# Designing a nanobody against YceI

The target is the polyisoprenoid-binding protein YceI: MTATAVSAAATSQTPPDPDPNHMPAGVYKLDKAHASIIARVLHQGFAWYTFRFDNFDVAYAFDPKSPEASRVQVTVDPRSMNTGNAKADKSFPVDFLKADFFPKVTFVSTAIKYAGNGKGTVTGDLTLAGVTRPQILDVTFLGSGKDMFGVLRTGFSAKTVITRSAFDSTAYIPLVGDAVELMIDVEFIKKPDQS

The starting nanobody, numbered sequentially like the target rather than by an antibody scheme: QVQLVESGGGLVQAGGSLRLSCAASGSISGFLNMGWYRQAPGKQRELVAAISRRGRTFYADSVKGRFTISRDNAKNTVYLQMNSLKPGDTAVYYCNLQTEKEFDIVYYWGQGTQVTVSS

The two are predicted to dock like this:
């Protein structure tokens, strides 16, 4: 009874609306408390080495009349790398990402394509370690709706694979893999309309 | 408030040398790196060379082996020794200082100094 009552309360919330055409127009900003970038790279073929970036930001503007005209801008602090090892957290941003010279990683969208069923791609200019290359993100829209506090919220996941050598980030290739797999999971809050 | 003053630009024949200097005034906290960018007409501004707080150096591939950056910490001044200059090095050279405040990067720029390399 008690466990059933808790489950019923937890499931009484309206699930997110999976139709991106029902998203209100506006500017959306990242909820940093519910945001992650997880990366992994193969270490000498033995295992995936997994880490995250603790500090990044994303904003986008959305218009349901022209959803593919949305613009997305991402900024990541490479020195916020978190491997769970304090020495690696200090050295790897410098050694692999040249963070002492290029302290921001940026992605600026150039094209958005919706493929239906909440799936699409965002193409943009990725600047990493001082080098800019086109990059494609595979994006899934999980839905929009009001959260438990009445605040309009949207949810997305994204995946991509970055080829480090394309960005002159070649340290220890091939012993540390060239391909970096990224998993990005984010929630956004719609900003109040400006008067 | 931090101000950057460049000097040392000018006209030089190909194969010649110039030394740029950039003095930073004001109180600098959170120093990350200091260096030189350049911009030729119709091109985007590009990083040429930089030196970090701990003395690491970075050079663009186009200048490696010809340019040397150094820093006088006591004077908050960086120098760019430019040898074996080519007409393709013609640009406005901008001093740049990058500092950090928590997770924000603050960028400071000089007014620029013209370098012209004649053939």
């Amino acid at each position: 009874m008690t466990a059933t009552a808790v489950s019923a309360a937890a499931t009484s919330q309206t699930p997110p609306d999976p139709d991106p055409n029902h998203m209100p127009a506006g500017v959306y900003k990242l909820d940093k408390a519910h945001a992650s970038i997880i990366a992994r790279v193969l270490h000498q073929g033995f295992a995936w080495y997994t880490f995250r970036f603790d500090n990044f930001d994303v904003a986008y503007a959305f218009d349901p009349k022209s959803p593919e005209a949305s613009r997305v801008q991402v900024t990541v602090d490479p020195r916020s790398m978190n491997t769970g090892n304090a020495k690696a957290d200090k050295s790897f941003p410098v050694d692999f990402l040249k963070a002492d010279f290029f302290p921001k990683v940026t992605f600026v969208s150039t094209a958005i394509k919706y493929a239906g069923n909440g799936k699409g791609t965002v193409t943009g200019d990725l600047t990493l370690a001082g080098v800019t290359r086109p990059q494609i993100l595979d994006v899934t829209f999980l839905g929009s709706g009001k959260d438990m506090f009445g605040v309009l919220r949207t949810g997305f996941s994204a995946k991509t694979v970055i080829t480090r050598s394309a960005f002159d980030s070649t340290a220890y290739i091939p012993l540390v893999g060239d391909a970096v797999e990224l998993m990005i999971d984010v929630e956004f809050i719609k900003k109040p309309d400006q008067s | 408030q931090v101000q950057l003053v460049e000097s040392g630009g000018g006209l030089v024949q190909a194969g010649g040398s110039l030394r740029l200097s950039c003095a930073a005034s004001g109180s600098i906290s959170g120093f990350l790196n200091m260096g030189w960018y350049r911009q030729a007409p119709g091109k985007q501004r590009e990083l040429v060379a930089a030196i970090s707080r701990r003395g690491r150096t970075f050079y663009a591939d186009s200048v490696k082996g010809r340019f040397t950056i150094s820093r006088d910490n006591a004077k908050n001044t960086v120098y760019l020794q430019m040898n074996s200059l080519k007409p393709g090095d013609t640009a406005v050279y901008y001093c740049n200082l990058q500092t950090e405040k928590e997770f924000d990067i603050v960028y400071y720029w000089g007014q620029g100094t013209q370098v012209t390399v004649s053939s």

All structures and changes in binding described here are computational predictions, not measurements.

## CDR1 and the base of CDR3

Problem: What happens when the starting binder receives Leu32→Asn in CDR1?

Solution: Predicted binding is much weaker. Leu32 rests against the target's Pro103, and with asparagine there, no reliable bound arrangement emerges. The two side chains are similar in size, so the likely cost is putting a polar amide against a nonpolar proline ring. The starting design remains the running best.

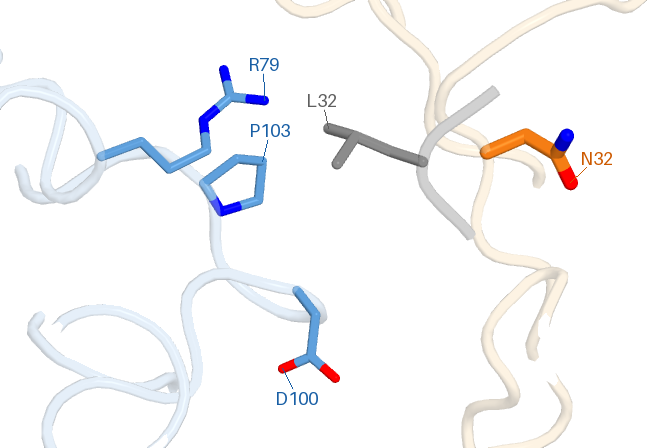
Leu32→Asn beside the target's Arg79, Asp100 and Pro103, with the old side chain gray, the new one orange and target residues blue. Each close-up shows one of several predicted models, with close polar atoms joined by dashes; the text follows the consensus of the predictions, so the two can differ.

Problem: How does the binder fare with Gln98→Ile, at the base of CDR3?

Solution: The modelled interaction gets stronger, and Ile98 joins the running best. Both glutamine and isoleucine only graze the target's Phe101 and Pro103, so the contacts do not explain the gain, though a nonpolar side chain may suit these neighbours better. The binder's Glu100 also comes close to the target's similarly charged Asp77.

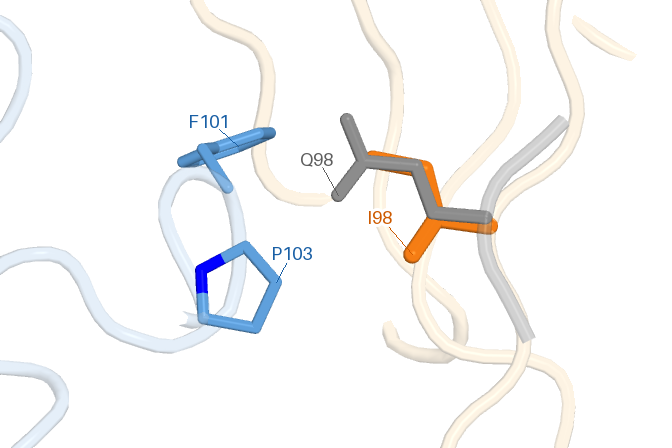
Gln98→Ile with the target's Phe101 and Pro103.

## Contacts across the loops

Problem: What follows from Ser52→Asn and Phe58→Ser in CDR2, together with Ile105→Leu in CDR3?

Solution: The combination is predicted to be severely damaging, and the complex cannot be modelled with confidence. In the running best, Ser52 sits against the target's Asp100 and Phe101, Phe58 against its Phe101 and Phe102, and Ile105 against its Pro103 and Lys104. Losing an aromatic ring from this stretch of target loop is a plausible cause, but the three edits cannot be separated.

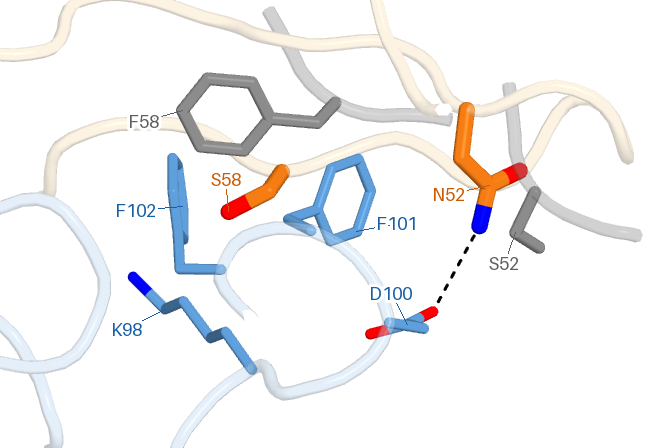
Ser52→Asn and Phe58→Ser near the target's Asp100, Phe101 and Phe102.

Problem: What does Phe103→Ser in CDR3 do on its own?

Solution: It is predicted to be tolerated, with little change, and the running best stays as it is. The binder's Phe103 lies against the target's Asp77, whereas serine only brushes Asp77 and Asn55. Meanwhile the binder's Ile98 settles onto the target's Pro103. A large ring apparently earns little on this polar patch.

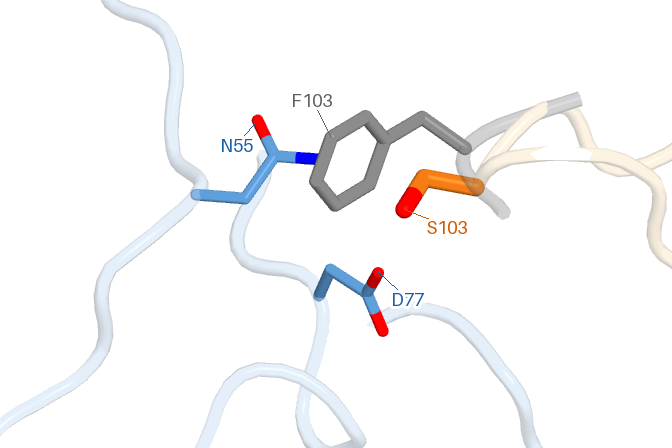
Phe103→Ser with the target's Asn55 and Asp77.

Problem: Suppose each CDR changes, through Leu32→Ala, Ser52→Thr and Phe103→Ile. How does the design respond?

Solution: Predicted binding is far weaker, with no dependable placement on the target. Alanine shortens a side chain that now touches the target's Asp100 as well as Pro103, and threonine adds a methyl group beside the target's Phe101. Since binder position 103 tolerates serine, the other two edits are likelier causes, although isoleucine is untested there alone.

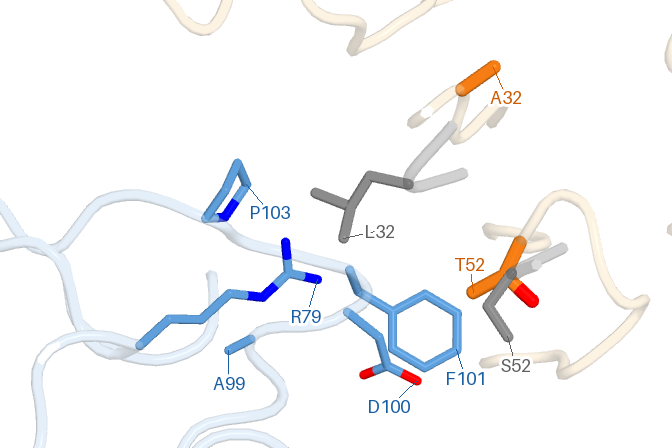
Ser52→Thr and Leu32→Ala near the target's Asp100, Phe101 and Pro103.

## Around the target's Asp100

Problem: What is the effect of Arg56→Leu in CDR2, with Glu100→Ser and Phe103→His in CDR3?

Solution: The modelled interaction gets much weaker. Arg56 lies along the target's Val94 and Phe101 and forms a salt bridge with its Asp100, while leucine keeps only the Phe101 contact. The binder's Ser100 offers the target's Arg79 a hydrogen bond in place of a salt bridge, and His103 hardly reaches the target's Asn55 and Asp77. The binder's Arg54 pairs with the target's Asp100 as Leu32 loses touch with it. Lost charge pairs may contribute, but no single edit can be blamed.

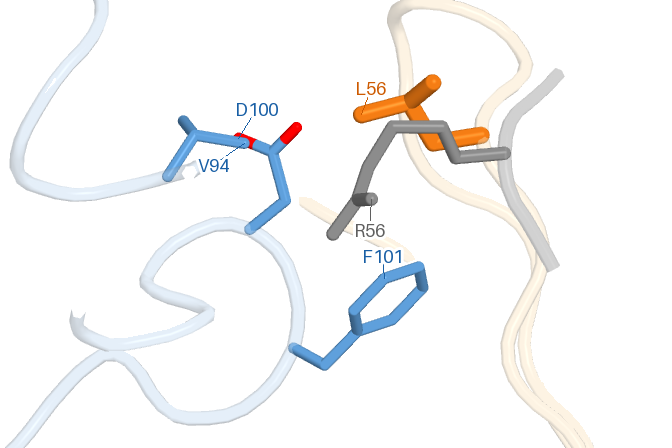
Arg56→Leu with the target's Val94, Asp100 and Phe101.

Problem: And if the only edit is Arg56→Gly?

Solution: Predicted binding is weaker. Glycine gives up the salt bridge and the Val94 contact, leaving a faint touch on the target's Phe101. The binder's Arg54 again pairs with the target's Asp100, while its Arg53 approaches the target's Arg79, a like charge. The substitute bridge apparently cannot replace everything Arg56 supplies.

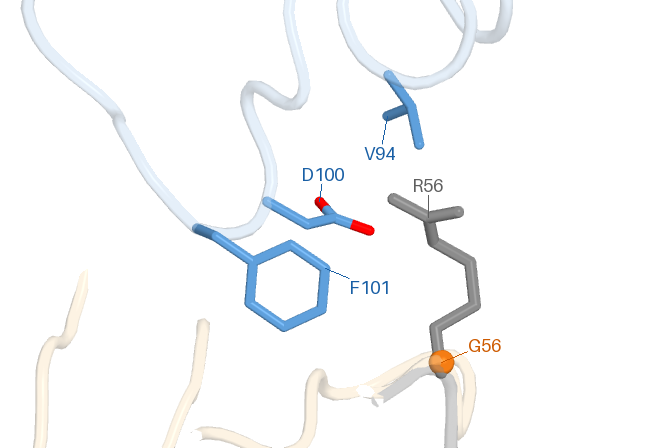
Arg56→Gly with the target's Val94, Asp100 and Phe101.

Problem: How do Ser52→Thr and Arg54→Glu in CDR2 combine with Glu100→Met in CDR3?

Solution: Together they are predicted to be highly damaging, and no convincing complex forms in the model. Arg54 has no lasting target contact in the running best, but glutamate there could bring negative charge near the target's Asp100. Methionine cannot keep the salt bridge to the target's Arg79, and threonine may crowd its Phe101. Their separate effects are unknown.

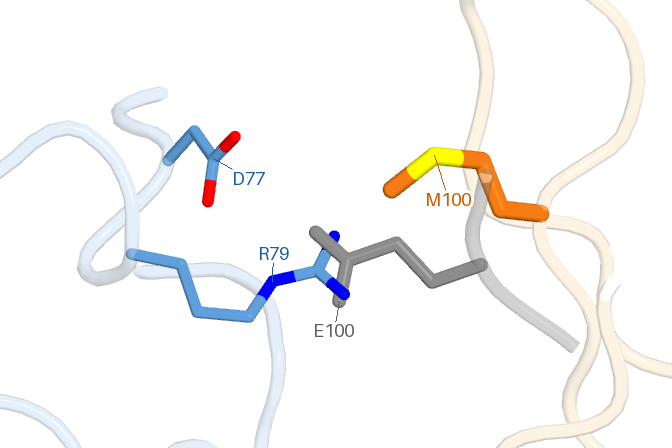
Glu100→Met with the target's Asp77 and Arg79.

Problem: What comes of Leu32→Glu, Phe58→Val and Phe103→Gln, one in each CDR?

Solution: The modelled interaction gets far weaker, and the binder's position becomes uncertain. Glutamate puts a negative charge where leucine meets the target's Asp100 and Pro103, and valine offers less surface to its Phe101 and Phe102. Either could be costly, while glutamine replaces a ring that seems dispensable.

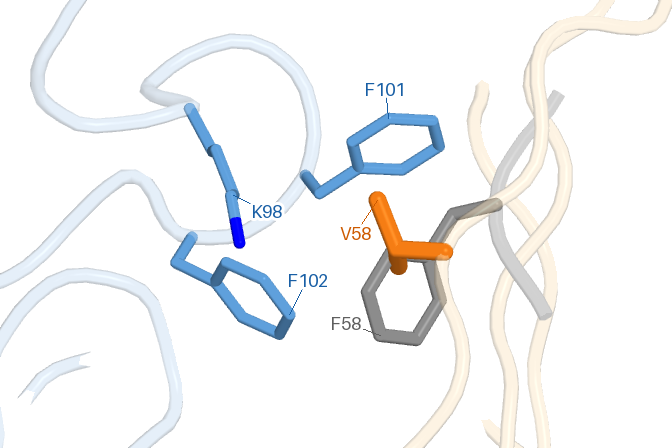
Phe58→Val with the target's Lys98, Phe101 and Phe102.

Problem: What about Leu32→Arg in CDR1, Ser52→Asp in CDR2 and Ile105→Leu in CDR3?

Solution: Predicted binding is much weaker, without a trustworthy structure to inspect. Arg32 could in principle pair with the target's Asp100, but its Arg79 is also nearby. Asp52 would bring a like charge to that same aspartate, and Leu105 changes the shape presented to the target's Pro103 and Lys104. Any of these may matter.

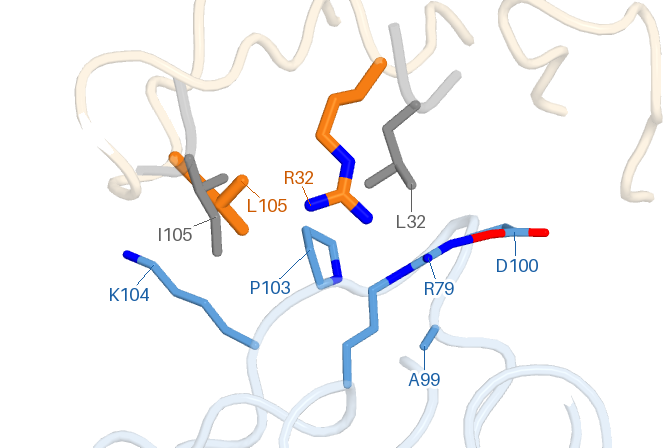
Leu32→Arg and Ile105→Leu near the target's Arg79, Asp100, Pro103 and Lys104.

Problem: How does Arg56→Ser in CDR2 compare with the running best?

Solution: The edit is predicted to be damaging. Serine only skims the target's Asp100 and Phe101, and both the salt bridge and the Val94 contact disappear. Taken with glycine and leucine, this suggests that the position benefits from arginine's reach and positive charge together.

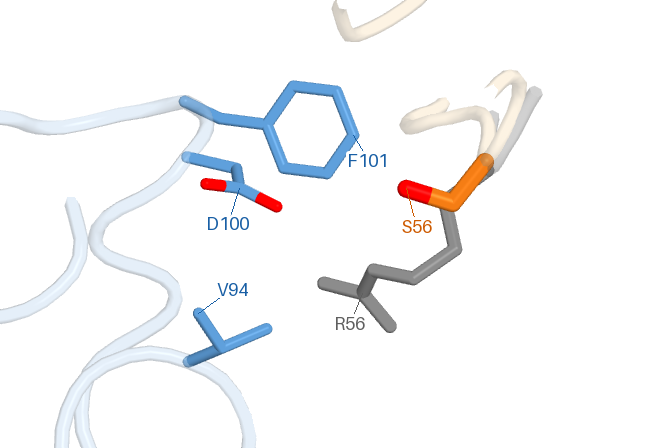
Arg56→Ser with the target's Val94, Asp100 and Phe101.

Problem: What results from Leu32→Phe in CDR1, with Ile51→Leu and Ser52→Leu in CDR2?

Solution: The modelled interaction gets much weaker, and no bound arrangement is credible. Ile51 has only marginal contact with the target's Phe101, but the other two edits add bulk where the binder already meets the target's Asp100, Phe101 and Pro103. Crowding is a reasonable, unproven explanation.

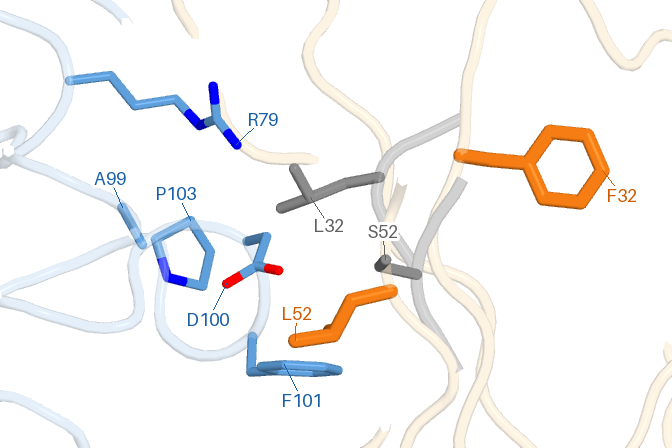
Ser52→Leu and Leu32→Phe, overlaid on the earlier design's pose, near the target's Asp100, Phe101 and Pro103.

## Facing the target's Phe101 and Phe102

Problem: How does the design fare with Ala50→Leu and Phe58→Met in CDR2, plus Tyr107→Phe in CDR3?

Solution: Predicted binding is weaker, and the binder shifts on the target. Leu50 reaches both target phenylalanines where alanine meets only Phe101, while Met58 keeps Phe101 and loses Phe102. Position 107 moves from grazing the target's Pro103 to lying on its Gly130. The binder's Ile98 gains contact with the target's Phe102, and its Glu100 forms a salt bridge with the target's Lys104.

Against this, the binder's Asn33 loses its hydrogen bond to the backbone of the target's Asp100, Leu32 leaves that residue, and framework Leu47 leaves the target's Phe102. The new contacts seem not to repay the loss of the original fit.

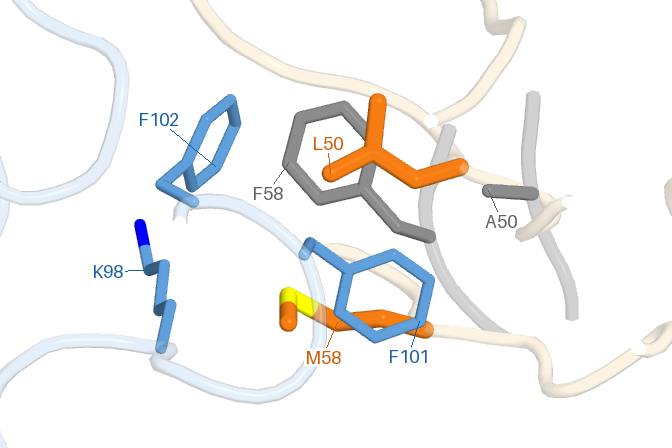
Phe58→Met and Ala50→Leu with the target's Lys98, Phe101 and Phe102.

Problem: What happens with Gly30→Ser in CDR1, Phe58→Ile in CDR2 and Ile98→Gln in CDR3?

Solution: This set is predicted to be severely damaging, and the model finds no reliable way to dock it. Gly30 has no persistent target contact, and Gln98 undoes the earlier gain. Isoleucine at 58 stays nonpolar but lacks the flat ring that meets the target's Phe101 and Phe102.

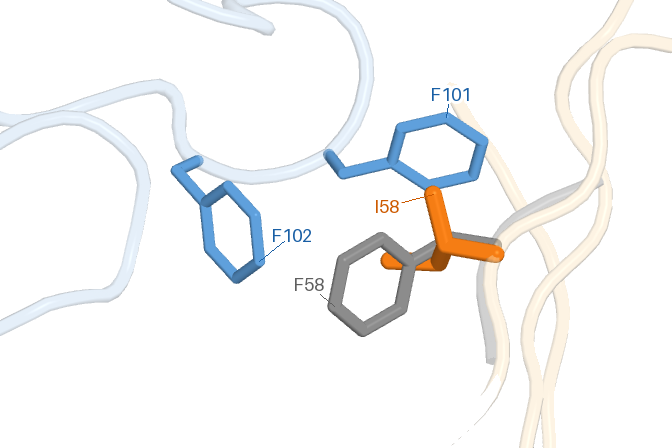
Phe58→Ile with the target's Phe101 and Phe102.

Problem: What if Gly30→Ser and Ile98→Gln come with Phe58→Tyr instead?

Solution: The modelled interaction gets weaker than in the running best, though less severely than with isoleucine. Tyr58 keeps both target phenylalanines, Ser30 makes no lasting contact, and Gln98 still grazes the target's Phe101 and Pro103. The binder's Leu32 loses the target's Asp100, and its Glu100 moves away from the target's Asp77.

This design and the previous one differ only at position 58, which supports a preference for an aromatic ring there. The remaining deficit could come from Gln98, Ser30 or tyrosine's hydroxyl.

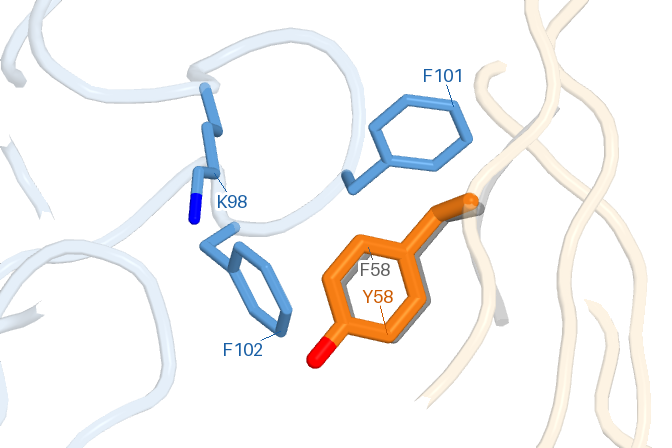
Phe58→Tyr with the target's Lys98, Phe101 and Phe102.

## The middle of CDR3

Problem: What does Glu102→Gly in CDR3 do?

Solution: Predicted binding is essentially unchanged, and the edit is not carried forward. Neither residue holds a steady contact with the target. The binder's Glu100 no longer sits near the target's Asp77, but that brings no clear benefit here.

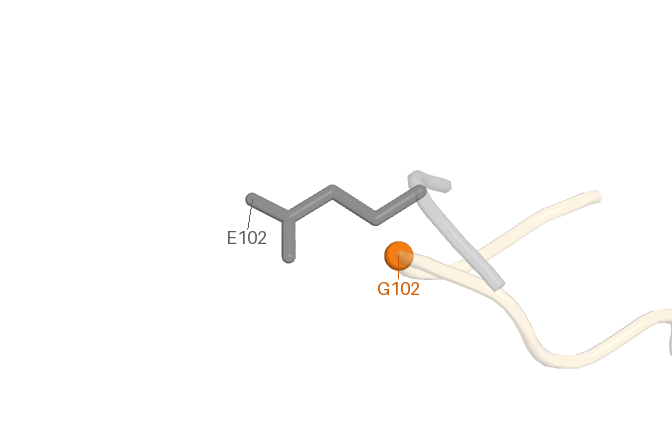
Glu102→Gly, with no target residue near enough to be drawn.

Problem: How does CDR3 respond to Glu100→Val, Glu102→Gly and Phe103→Ser together?

Solution: The combination is predicted to be advantageous, and all three edits enter the running best. Val100 lies against the target's Arg79, giving up a salt bridge but also removing a negative charge near its Asp77. Ser103 now forms a hydrogen bond with the target's Asn55, and Gly102 stays clear of the target. The glycine and serine edits each change little alone, but valine is never tested alone, so the gain may come from it or from the three acting together.

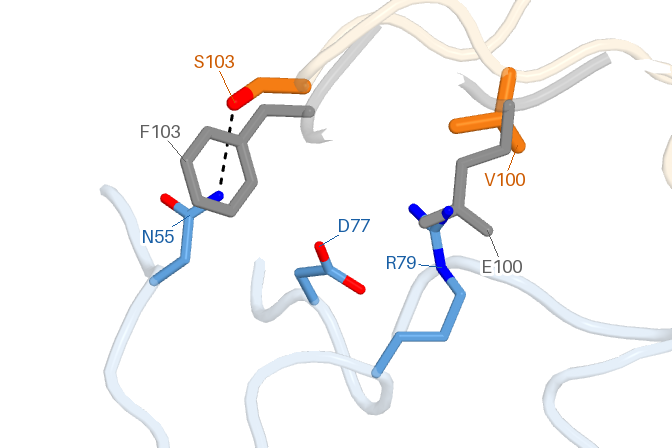
Phe103→Ser and Glu100→Val with the target's Asn55, Asp77 and Arg79.

## The whole interface

The best design overall carries Gln98→Ile, Glu100→Val, Glu102→Gly and Phe103→Ser: QVQLVESGGGLVQAGGSLRLSCAASGSISGFLNMGWYRQAPGKQRELVAAISRRGRTFYADSVKGRFTISRDNAKNTVYLQMNSLKPGDTAVYYCNLITVKGSDIVYYWGQGTQVTVSS

Its predicted binding is much stronger than that of the starting design, with moderate confidence in the modelled interface.

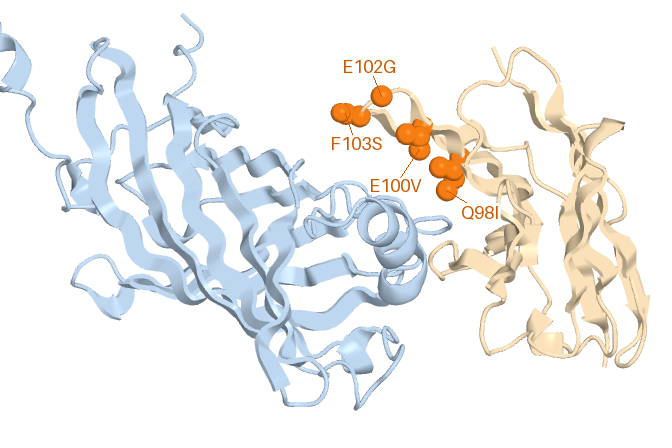
The final complex, with the target pale blue, the binder pale orange and side chains that differ from the start as orange spheres.

The predictions favor a close fit around the target loop from Asp100 to Lys104. On the binder, that means nonpolar Leu32 against the target's Pro103, an aromatic ring at 58 against its Phe101 and Phe102, and a long, positive Arg56 spanning its Val94, Asp100 and Phe101. Small residues at binder positions 50 and 52 and isoleucine at 105 also appear worth keeping, though they change only in combinations. The binder's Asn33, which hydrogen bonds to the backbone of the target's Asp100 and Phe101, and Leu47, which meets its Phe102, support the fit but are never edited.

In CDR3, the predictions favor isoleucine over glutamine at 98 and, as a set, the compact, uncharged Val100, Gly102 and Ser103 near the target's Arg79 and Asn55. They argue against a polar residue at binder position 32, a short side chain at 56, loss of the ring at 58 and, more tentatively, extra bulk or negative charge beside the target's Asp100.